# Reading a Binder Interface, Edit by Edit: A Minibinder on a LysR-Family Regulator

The target is a LysR family transcriptional regulator from Pseudomonadota, shown here as a stretch that may be a single domain. Regulators of this family typically bind DNA through a helix-turn-helix domain.

Target sequence: FDSAALDCLAALADELGFERAALRLAITQSAVSQRMRALEAQVGQPLVVRSRPLRLTEAGKVLLRFARQMQALQVDVARVLGERVAP

The binder is a 67-residue minibinder.

Starting design: SSAEELAKEIKENEVMKQQVAVNYEEAKSEDEVVEDMVDDYADELPTEEDKEIVRSAIREVIEELKQ

Predicted complex (target, then binder):
Amino acid sequence: FDSAALDCLAALADELGFERAALRLAITQSAVSQRMRALEAQVGQPLVVRSRPLRLTEAGKVLLRFARQMQALQVDVARVLGERVAP
Amino acid sequence: SSAEELAKEIKENEVMKQQVAVNYEEAKSEDEVVEDMVDDYADELPTEEDKEIVRSAIREVIEELKQ
């Protein structure tokens, strides 16, 4: 999965809206939408319910948990290997 | 146009049609589905004409779901 697209999913989950997620990521709303459509095409199903407030689908919740677990492992690997975290 | 391409995707792409279905399942009205989805595409739909093109596509998918 693409890291930038996973960042969009996480931002949408936190901000509950495309415009707010775009502002948080410092990109356009169109860019968030394009990355989400690409991620959804890769998964084969929607990851969000475009309601007000915005919600995640069950697939979106699964992928978000996975993305956050992968991020935690990346931090742990970096710490063990003494990369960005050590200095 | 950008709006016509998006409308075509909504009507023909299986994931995009599923997007309409998941919104419709929980919405209080068809108008809520239409307006909430159009709002998420606002950057791509600068005119009311562009918005109407996409609204029509979403309503068409909703009609298919009701069958």

Every structure described here is a computer model, and every verdict comes from scoring such models, not from a laboratory measurement.

In its modelled pose, the starting design meets the target mainly through two helices. On helix 2, binder Val15 rests against target Glu40, Gly44 and Gln45, Met16 against Arg37, and Gln18 against Pro46. Gln19 and Asn23 reach the loop around Val48 and Arg50, while Glu26 forms a salt bridge with Arg55. Helix 3 is rich in acids: Asp39, Asp40 and Glu44 pair with target arginines, Asp43 hydrogen-bonds to the backbone of Ser30, and Met37 and Tyr41 lie on Arg50. The starting design is the first reference; a mutant that outscores it takes its place.

## 1. Glu44Arg

What happens when Glu44, the helix 3 residue that forms a salt bridge with target Arg37, becomes arginine? The mutant ranks far worse, and the reference stays. Its model is too uncertain for new contacts to be read. A likely reason is charge: an arginine here would face another arginine where an acid used to pair with it.

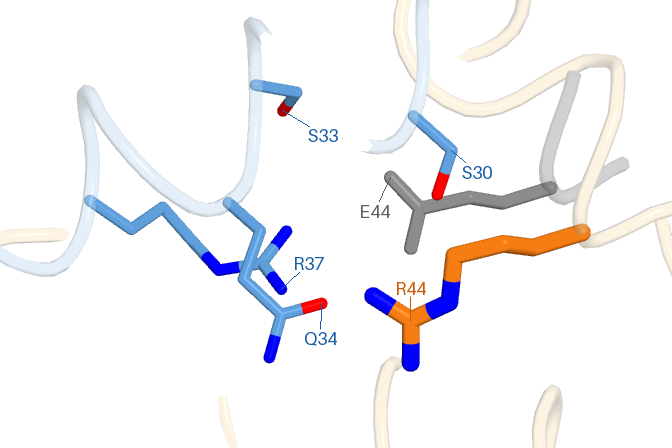
Close-up of Glu44Arg with target Ser30, Ser33, Gln34 and Arg37; the old side chain is gray, the new one orange and the target's residues blue. Here and below, any dashes link polar atoms that lie close in one sampled model; the text follows the consensus of the predictions, so the two can differ.

## 2. Val15Leu + Asp40Val + Tyr41Lys

Can three positions change together? Val15 touches target Glu40, Gly44 and Gln45. Asp40 forms salt bridges with Arg50 and Arg52, touches Phe18 and makes a backbone hydrogen bond to Gln29. Tyr41 lies on Arg50. Predicted affinity falls a long way, so the reference is kept. The pose is unreliable, and the edits can't be separated, but losing the acid at 40 beside two arginines probably contributes.

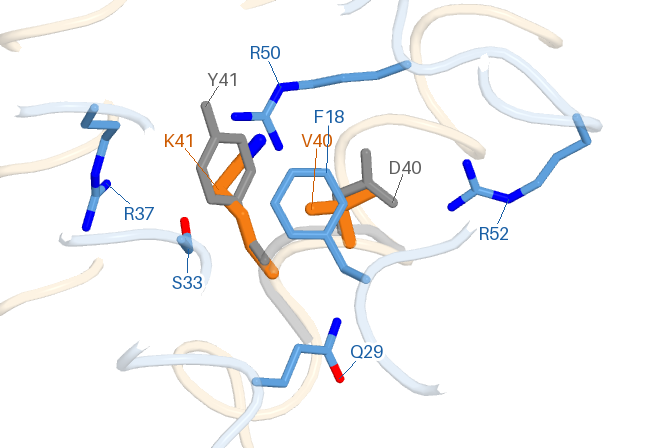
Close-up of Asp40Val and Tyr41Lys, laid onto the earlier design's pose, with target Phe18, Gln29, Ser33, Arg37, Arg50 and Arg52.

## 3. Asp36Trp

Asp36, at the start of the helix 3 contacts, touches target Arg52 and makes a backbone hydrogen bond to it. What does tryptophan do there? This mutant scores above the reference and replaces it. Trp36 keeps the backbone bond and now covers Arg50, Ser51 and Arg52. Nearby, Met37 loses its contact with Arg50, and Asp39 its salt bridge with Arg52. The broad aromatic surface plausibly makes up for those losses.

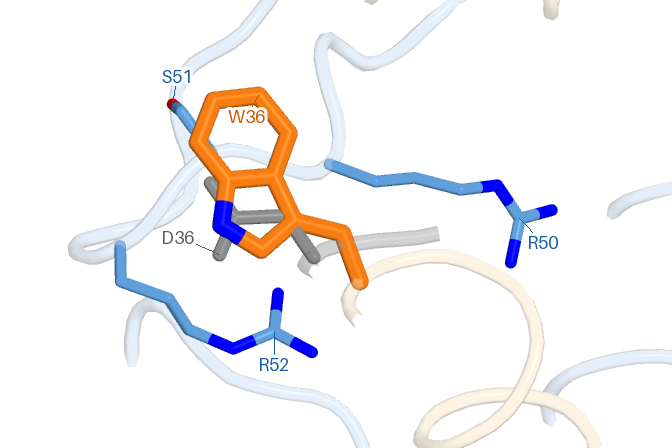
Close-up of Asp36Trp with target Arg50, Ser51 and Arg52.

## 4. Asn13Ser

Does a residue matter if it has no lasting contact with the target? Asn13, in a loop of the binder, is such a residue, and here it becomes serine. The mutant is superior by the score and becomes the new reference. Ser13 makes no lasting contact either. Elsewhere in the model, binder Leu6 now rests on target Arg37, Glu9 forms a salt bridge with that same arginine, and Val22 reaches Val49. The effect may therefore be indirect, though the contacts don't show how.

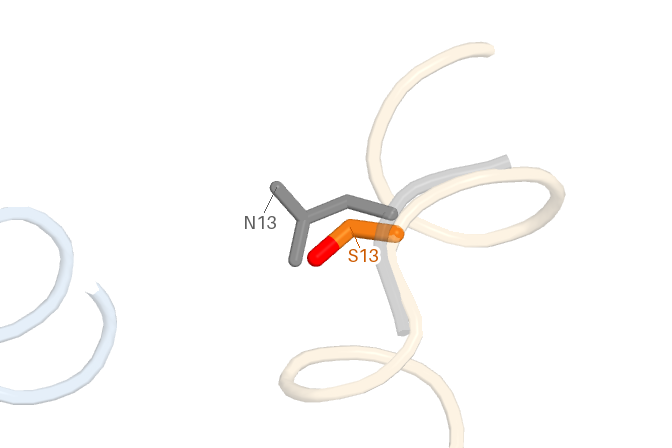
Close-up of Asn13Ser, with no target residue close enough to be drawn.

## 5. Asp40Lys

What if Asp40 alone is changed, this time to lysine? In the reference it still pairs with target Arg50 and Arg52, touches Phe18 and bonds through its backbone to Gln29. The mutant is predicted to bind far worse and is set aside. No dependable pose emerges. Repulsion is the natural inference, since a positive charge replaces a negative one next to two arginines.

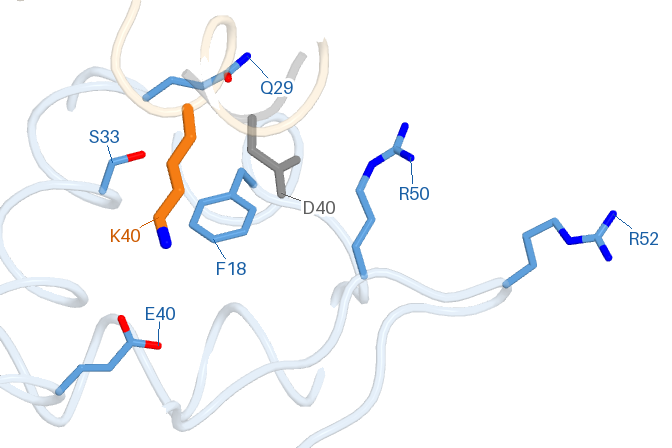
Close-up of Asp40Lys with target Phe18, Gln29, Ser33, Glu40, Arg50 and Arg52.

## 6. Val22Leu + Glu26Asp + Glu44Gln

How do three conservative-looking edits fare together? Val22 touches target Pro46 and Val49. Glu26 touches Val49 and pairs with Arg55. Glu44 pairs with Arg37, hydrogen-bonds to Ser33 and touches Ser30. The mutant ranks far worse, leaving the reference in place. Leu22 keeps both contacts, and Asp26 keeps its salt bridge while gaining Ser51. Gln44 keeps the serines but, being uncharged, loses the salt bridge with Arg37. That loss is a reasonable suspect, not an isolated cause.

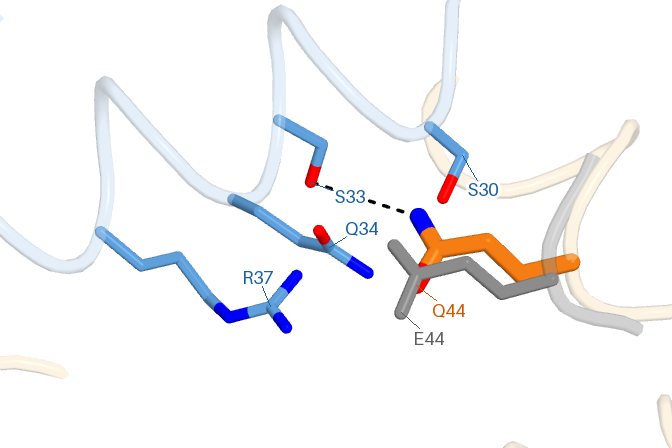
Close-up of Glu44Gln with target Ser30, Ser33, Gln34 and Arg37.

## 7. Tyr41Met

Is the aromatic ring of Tyr41, which lies against target Arg37 and Arg50, needed? With methionine instead, the score is essentially unchanged, and the reference stays. Met41 only grazes Ser33 and Arg37. The salt bridges from binder Glu9 to Arg37 and from Asp39 to Arg52 also drop out, while Gln19 gains a hydrogen bond to Glu40. The ring's contacts seem to be worth little on their own.

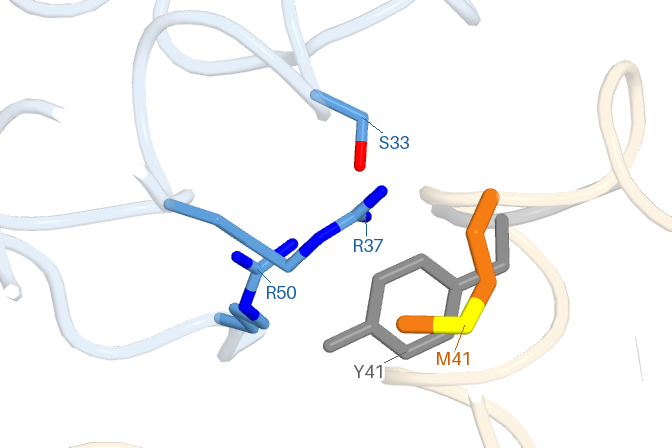
Close-up of Tyr41Met with target Ser33, Arg37 and Arg50.

## 8. Glu26Ala

Glu26, on helix 2, touches target Val49 and forms a salt bridge with Arg55. What is left if it shrinks to alanine? The mutant lands roughly level with the reference, which is retained. Ala26 has only slight contact with Val49, Ser51 and Arg55, and the salt bridge is gone. This ionic pair, then, appears to add little to the predicted affinity.

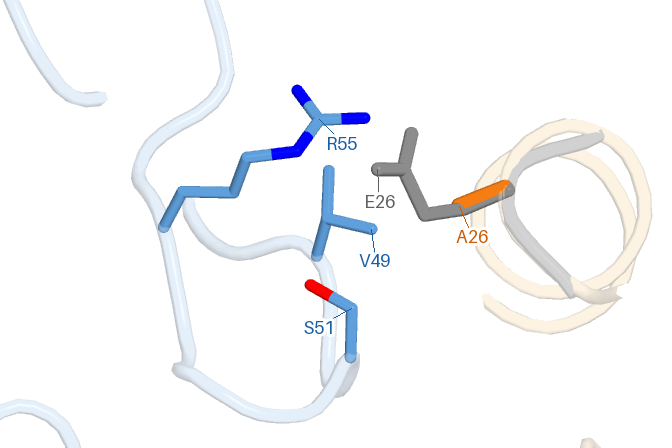
Close-up of Glu26Ala with target Val49, Ser51 and Arg55.

## 9. Leu6Ile + Met16Pro + Asp40Asn

What follows when Leu6 and Met16, both resting on target Arg37, change along with Asp40, the partner of Arg50 and Arg52? The mutant is inferior by a wide margin, and the reference holds. Ile6 and Pro16 have no lasting contact. Asn40 still hydrogen-bonds to Arg50 but has no salt bridges, and the backbone bonds from Trp36 and Asp39 vanish. Proline tends to disrupt helices, so Met16Pro may do much of the harm, but nothing here isolates it.

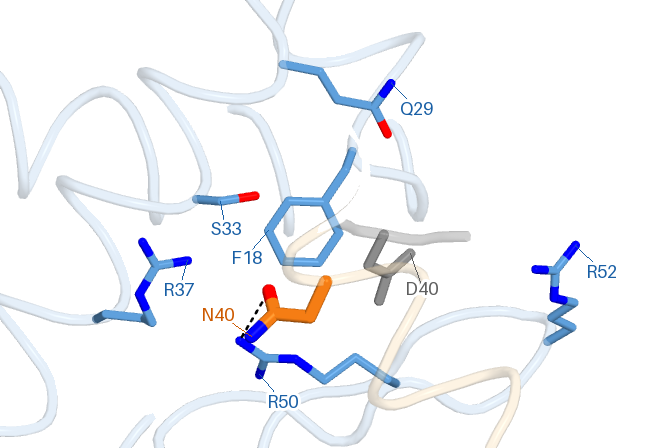
Close-up of Asp40Asn with target Phe18, Gln29, Ser33, Arg37, Arg50 and Arg52.

## 10. Leu6Trp

Would a larger side chain help at Leu6, the helix 1 residue lying on target Arg37? The mutant scores far below the reference, which remains. Trp6 still covers Arg37, and binder Gln19, Asp40 and Tyr41 even gain contacts. Against that, Val15 loses Gln45, Asp39 its salt bridge with Arg52, and Tyr41 its hold on Arg37. These shifts don't clearly explain so large a drop.

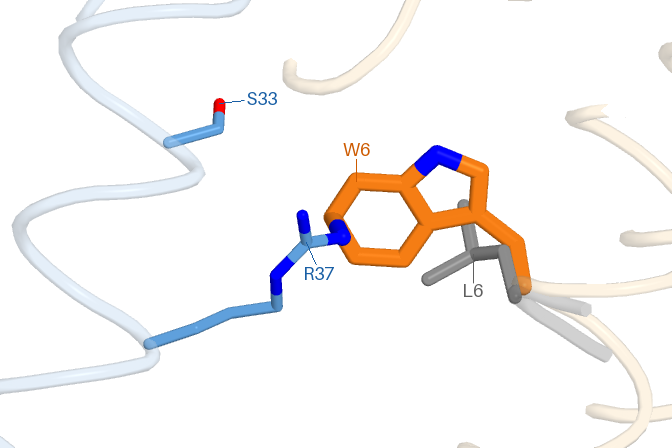
Close-up of Leu6Trp with target Ser33 and Arg37.

## 11. Gln19Leu

Gln19 touches target Pro46 and Arg50 and hydrogen-bonds to the backbone of Val48. Can a greasy side chain of similar size stand in? Predicted affinity falls sharply, so the reference is unchanged. Leu19 keeps both packing contacts but can't hydrogen-bond, which is the likeliest reason for the drop. Tyr41 also loses its contact with Arg50.

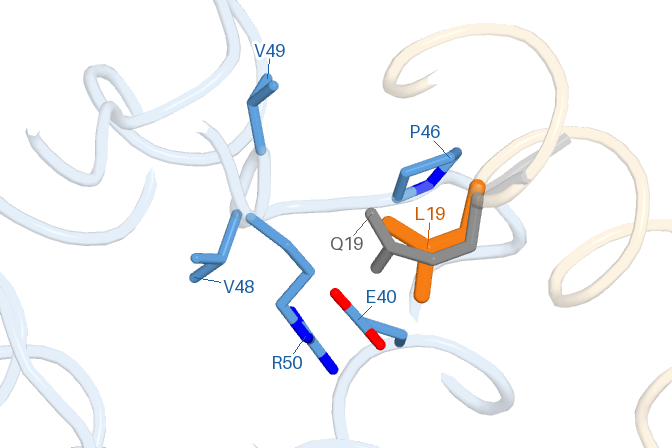
Close-up of Gln19Leu with target Glu40, Pro46, Val48, Val49 and Arg50.

## 12. Val15Lys + Asn23Gly + Asp43Thr

What if three contact residues change at once? Val15 rests on target Glu40, Gly44 and Gln45, Asn23 touches Arg50 and bonds to its backbone, and Asp43 touches Gln29 and Ser30 and bonds to the backbone of Ser30. The mutant ranks far worse and is dropped. Its pose can't be trusted, so the blame can't be shared out. One probable cost is at 23, where glycine has no side chain to make the old hydrogen bond.

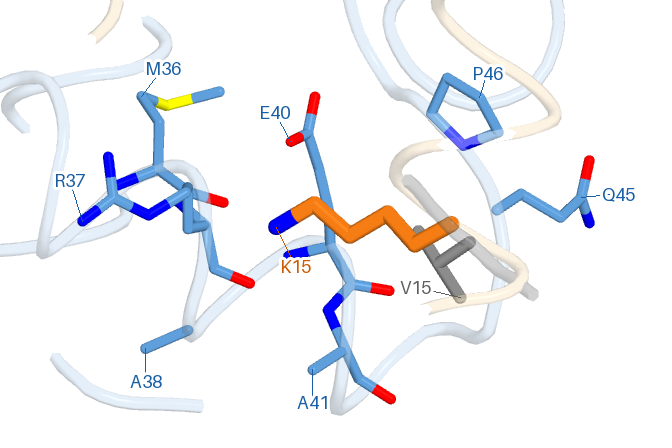
Close-up of Val15Lys, laid onto the earlier design's pose, with target Met36, Arg37, Ala38, Glu40, Ala41, Gln45 and Pro46.

## 13. Gln18Arg + Tyr41Met + Asp43Gly

And this trio? Gln18 touches target Pro46, Tyr41 lies on Arg37 and Arg50, and Asp43 touches Gln29 and Ser30 with a side-chain bond to the backbone of Ser30. The mutant ranks better and becomes the reference. Arg18 keeps Pro46 and adds a hydrogen bond to the backbone of Gly44, Met41 merely brushes Gln29 and Ser33, and Gly43 makes a backbone bond to Gln29. Since Tyr41Met alone changed almost nothing, the gain probably depends on Gln18Arg, Asp43Gly or the combination.

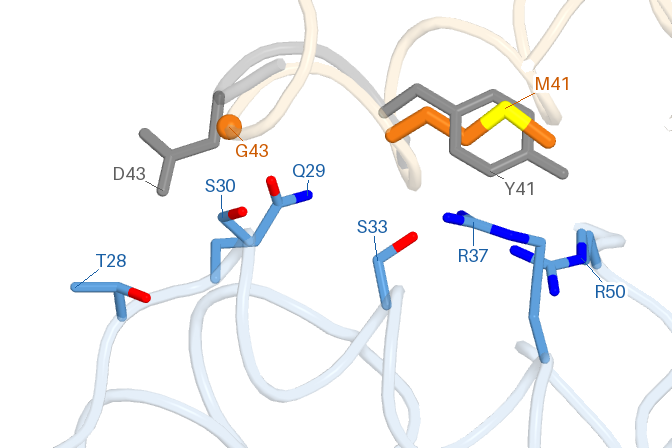
Close-up of Asp43Gly and Tyr41Met with target Thr28, Gln29, Ser30, Ser33, Arg37 and Arg50.

## 14. Gln19Thr + Asp39Leu + Glu44Asp

How much can these three positions give? Gln19 bonds to target Glu40 and the backbone of Val48, Asp39 bonds through its backbone to Gln29, and Glu44 pairs with Arg37. The mutant is predicted to bind worse, and the reference stands. Thr19 keeps only Pro46, and Leu39 keeps its backbone bond. Asp44 turns to Gln29 and Ser30, leaving Arg37 unpaired, perhaps because its side chain is shorter. The edits' shares remain unknown.

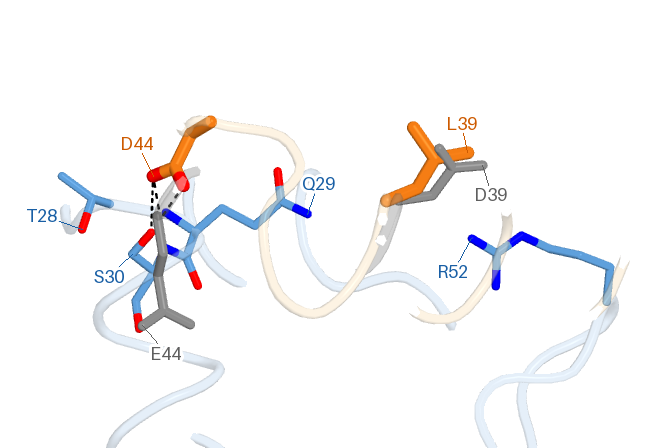
Close-up of Glu44Asp and Asp39Leu, with the old binder laid onto the new pose, and target Thr28, Gln29, Ser30 and Arg52.

## 15. Leu6Ile + Asp39Arg + Ala42Ile

Do a reshaped Leu6, a reversed charge at 39 and a bulkier residue at 42 work together? Leu6 rests on target Arg37, Asp39 makes its backbone bond to Gln29, and Ala42 barely meets Gln29. The mutant scores far below the reference, which is kept. Ile6 loosens its hold on Arg37, and Ile42 adds nothing. Arg39 gains a bond to the backbone of Arg50 but sits near Arg52, so like charges may repel.

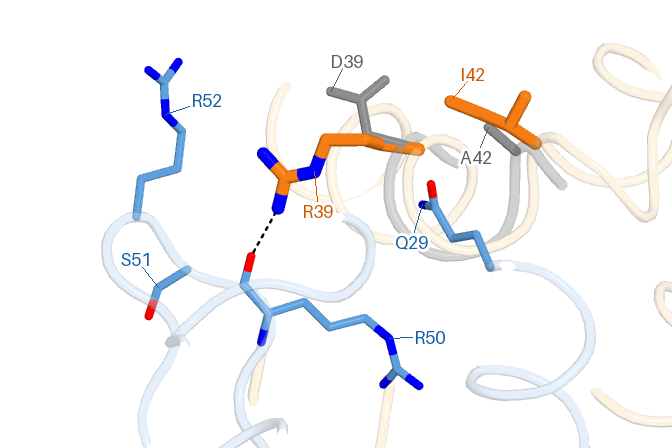
Close-up of Asp39Arg and Ala42Ile with target Gln29, Arg50, Ser51 and Arg52.

## 16. Met37Gln

Met37 only skims target Arg50. Does it matter if it becomes glutamine? The mutant ranks far worse, and the reference remains. Gln37 actually makes fuller contact with Arg50, but Trp36 loses that arginine and Gly43 its backbone bond to Gln29. The contacts alone don't account for the size of the fall.

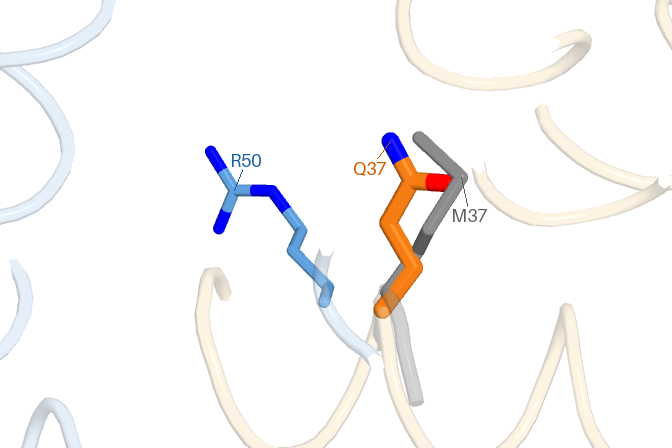
Close-up of Met37Gln with target Arg50.

## The best design and what this target wants

The best-scoring design is the mutant from section 13. It carries Asn13Ser, Gln18Arg, Asp36Trp, Tyr41Met and Asp43Gly, and it ranks far better than the starting design.

Final design: SSAEELAKEIKESEVMKRQVAVNYEEAKSEDEVVEWMVDDMAGELPTEEDKEIVRSAIREVIEELKQ

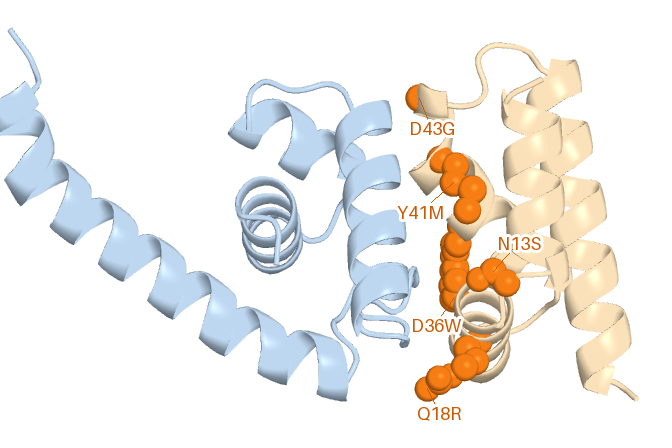
The whole final complex, with the target pale blue, the binder pale orange and the side chains that differ from the start shown as orange spheres.

The predictions favor a binder that answers the target's arginines with acids. Position 40 wants aspartate: lysine alone fails badly, and valine and asparagine appear only in failing combinations. Position 44 wants glutamate, facing Arg37: arginine alone fails, while glutamine and aspartate fail in company. Aspartate also looks preferable at 39, though its replacements were never tested alone. Not every acid counts equally, since Glu26 can become alanine at little predicted cost.

Beside Arg50, Ser51 and Arg52, position 36 favors a broad aromatic, tryptophan. Position 19 favors glutamine, which can both pack and hydrogen-bond; leucine alone fails. Leucine at 6 and methionine at 37 are best kept, for reasons the contacts leave unclear. Position 41 accepts tyrosine or methionine. Arginine at 18 and glycine at 43 are favored only as part of a set, and serine at 13 helps without touching the target.

What to avoid is clearest for positive charge at 40 and 44, facing the target's arginines. Proline within helix 2 and loss of the Asn23 side chain also look risky, but each was seen only alongside other edits.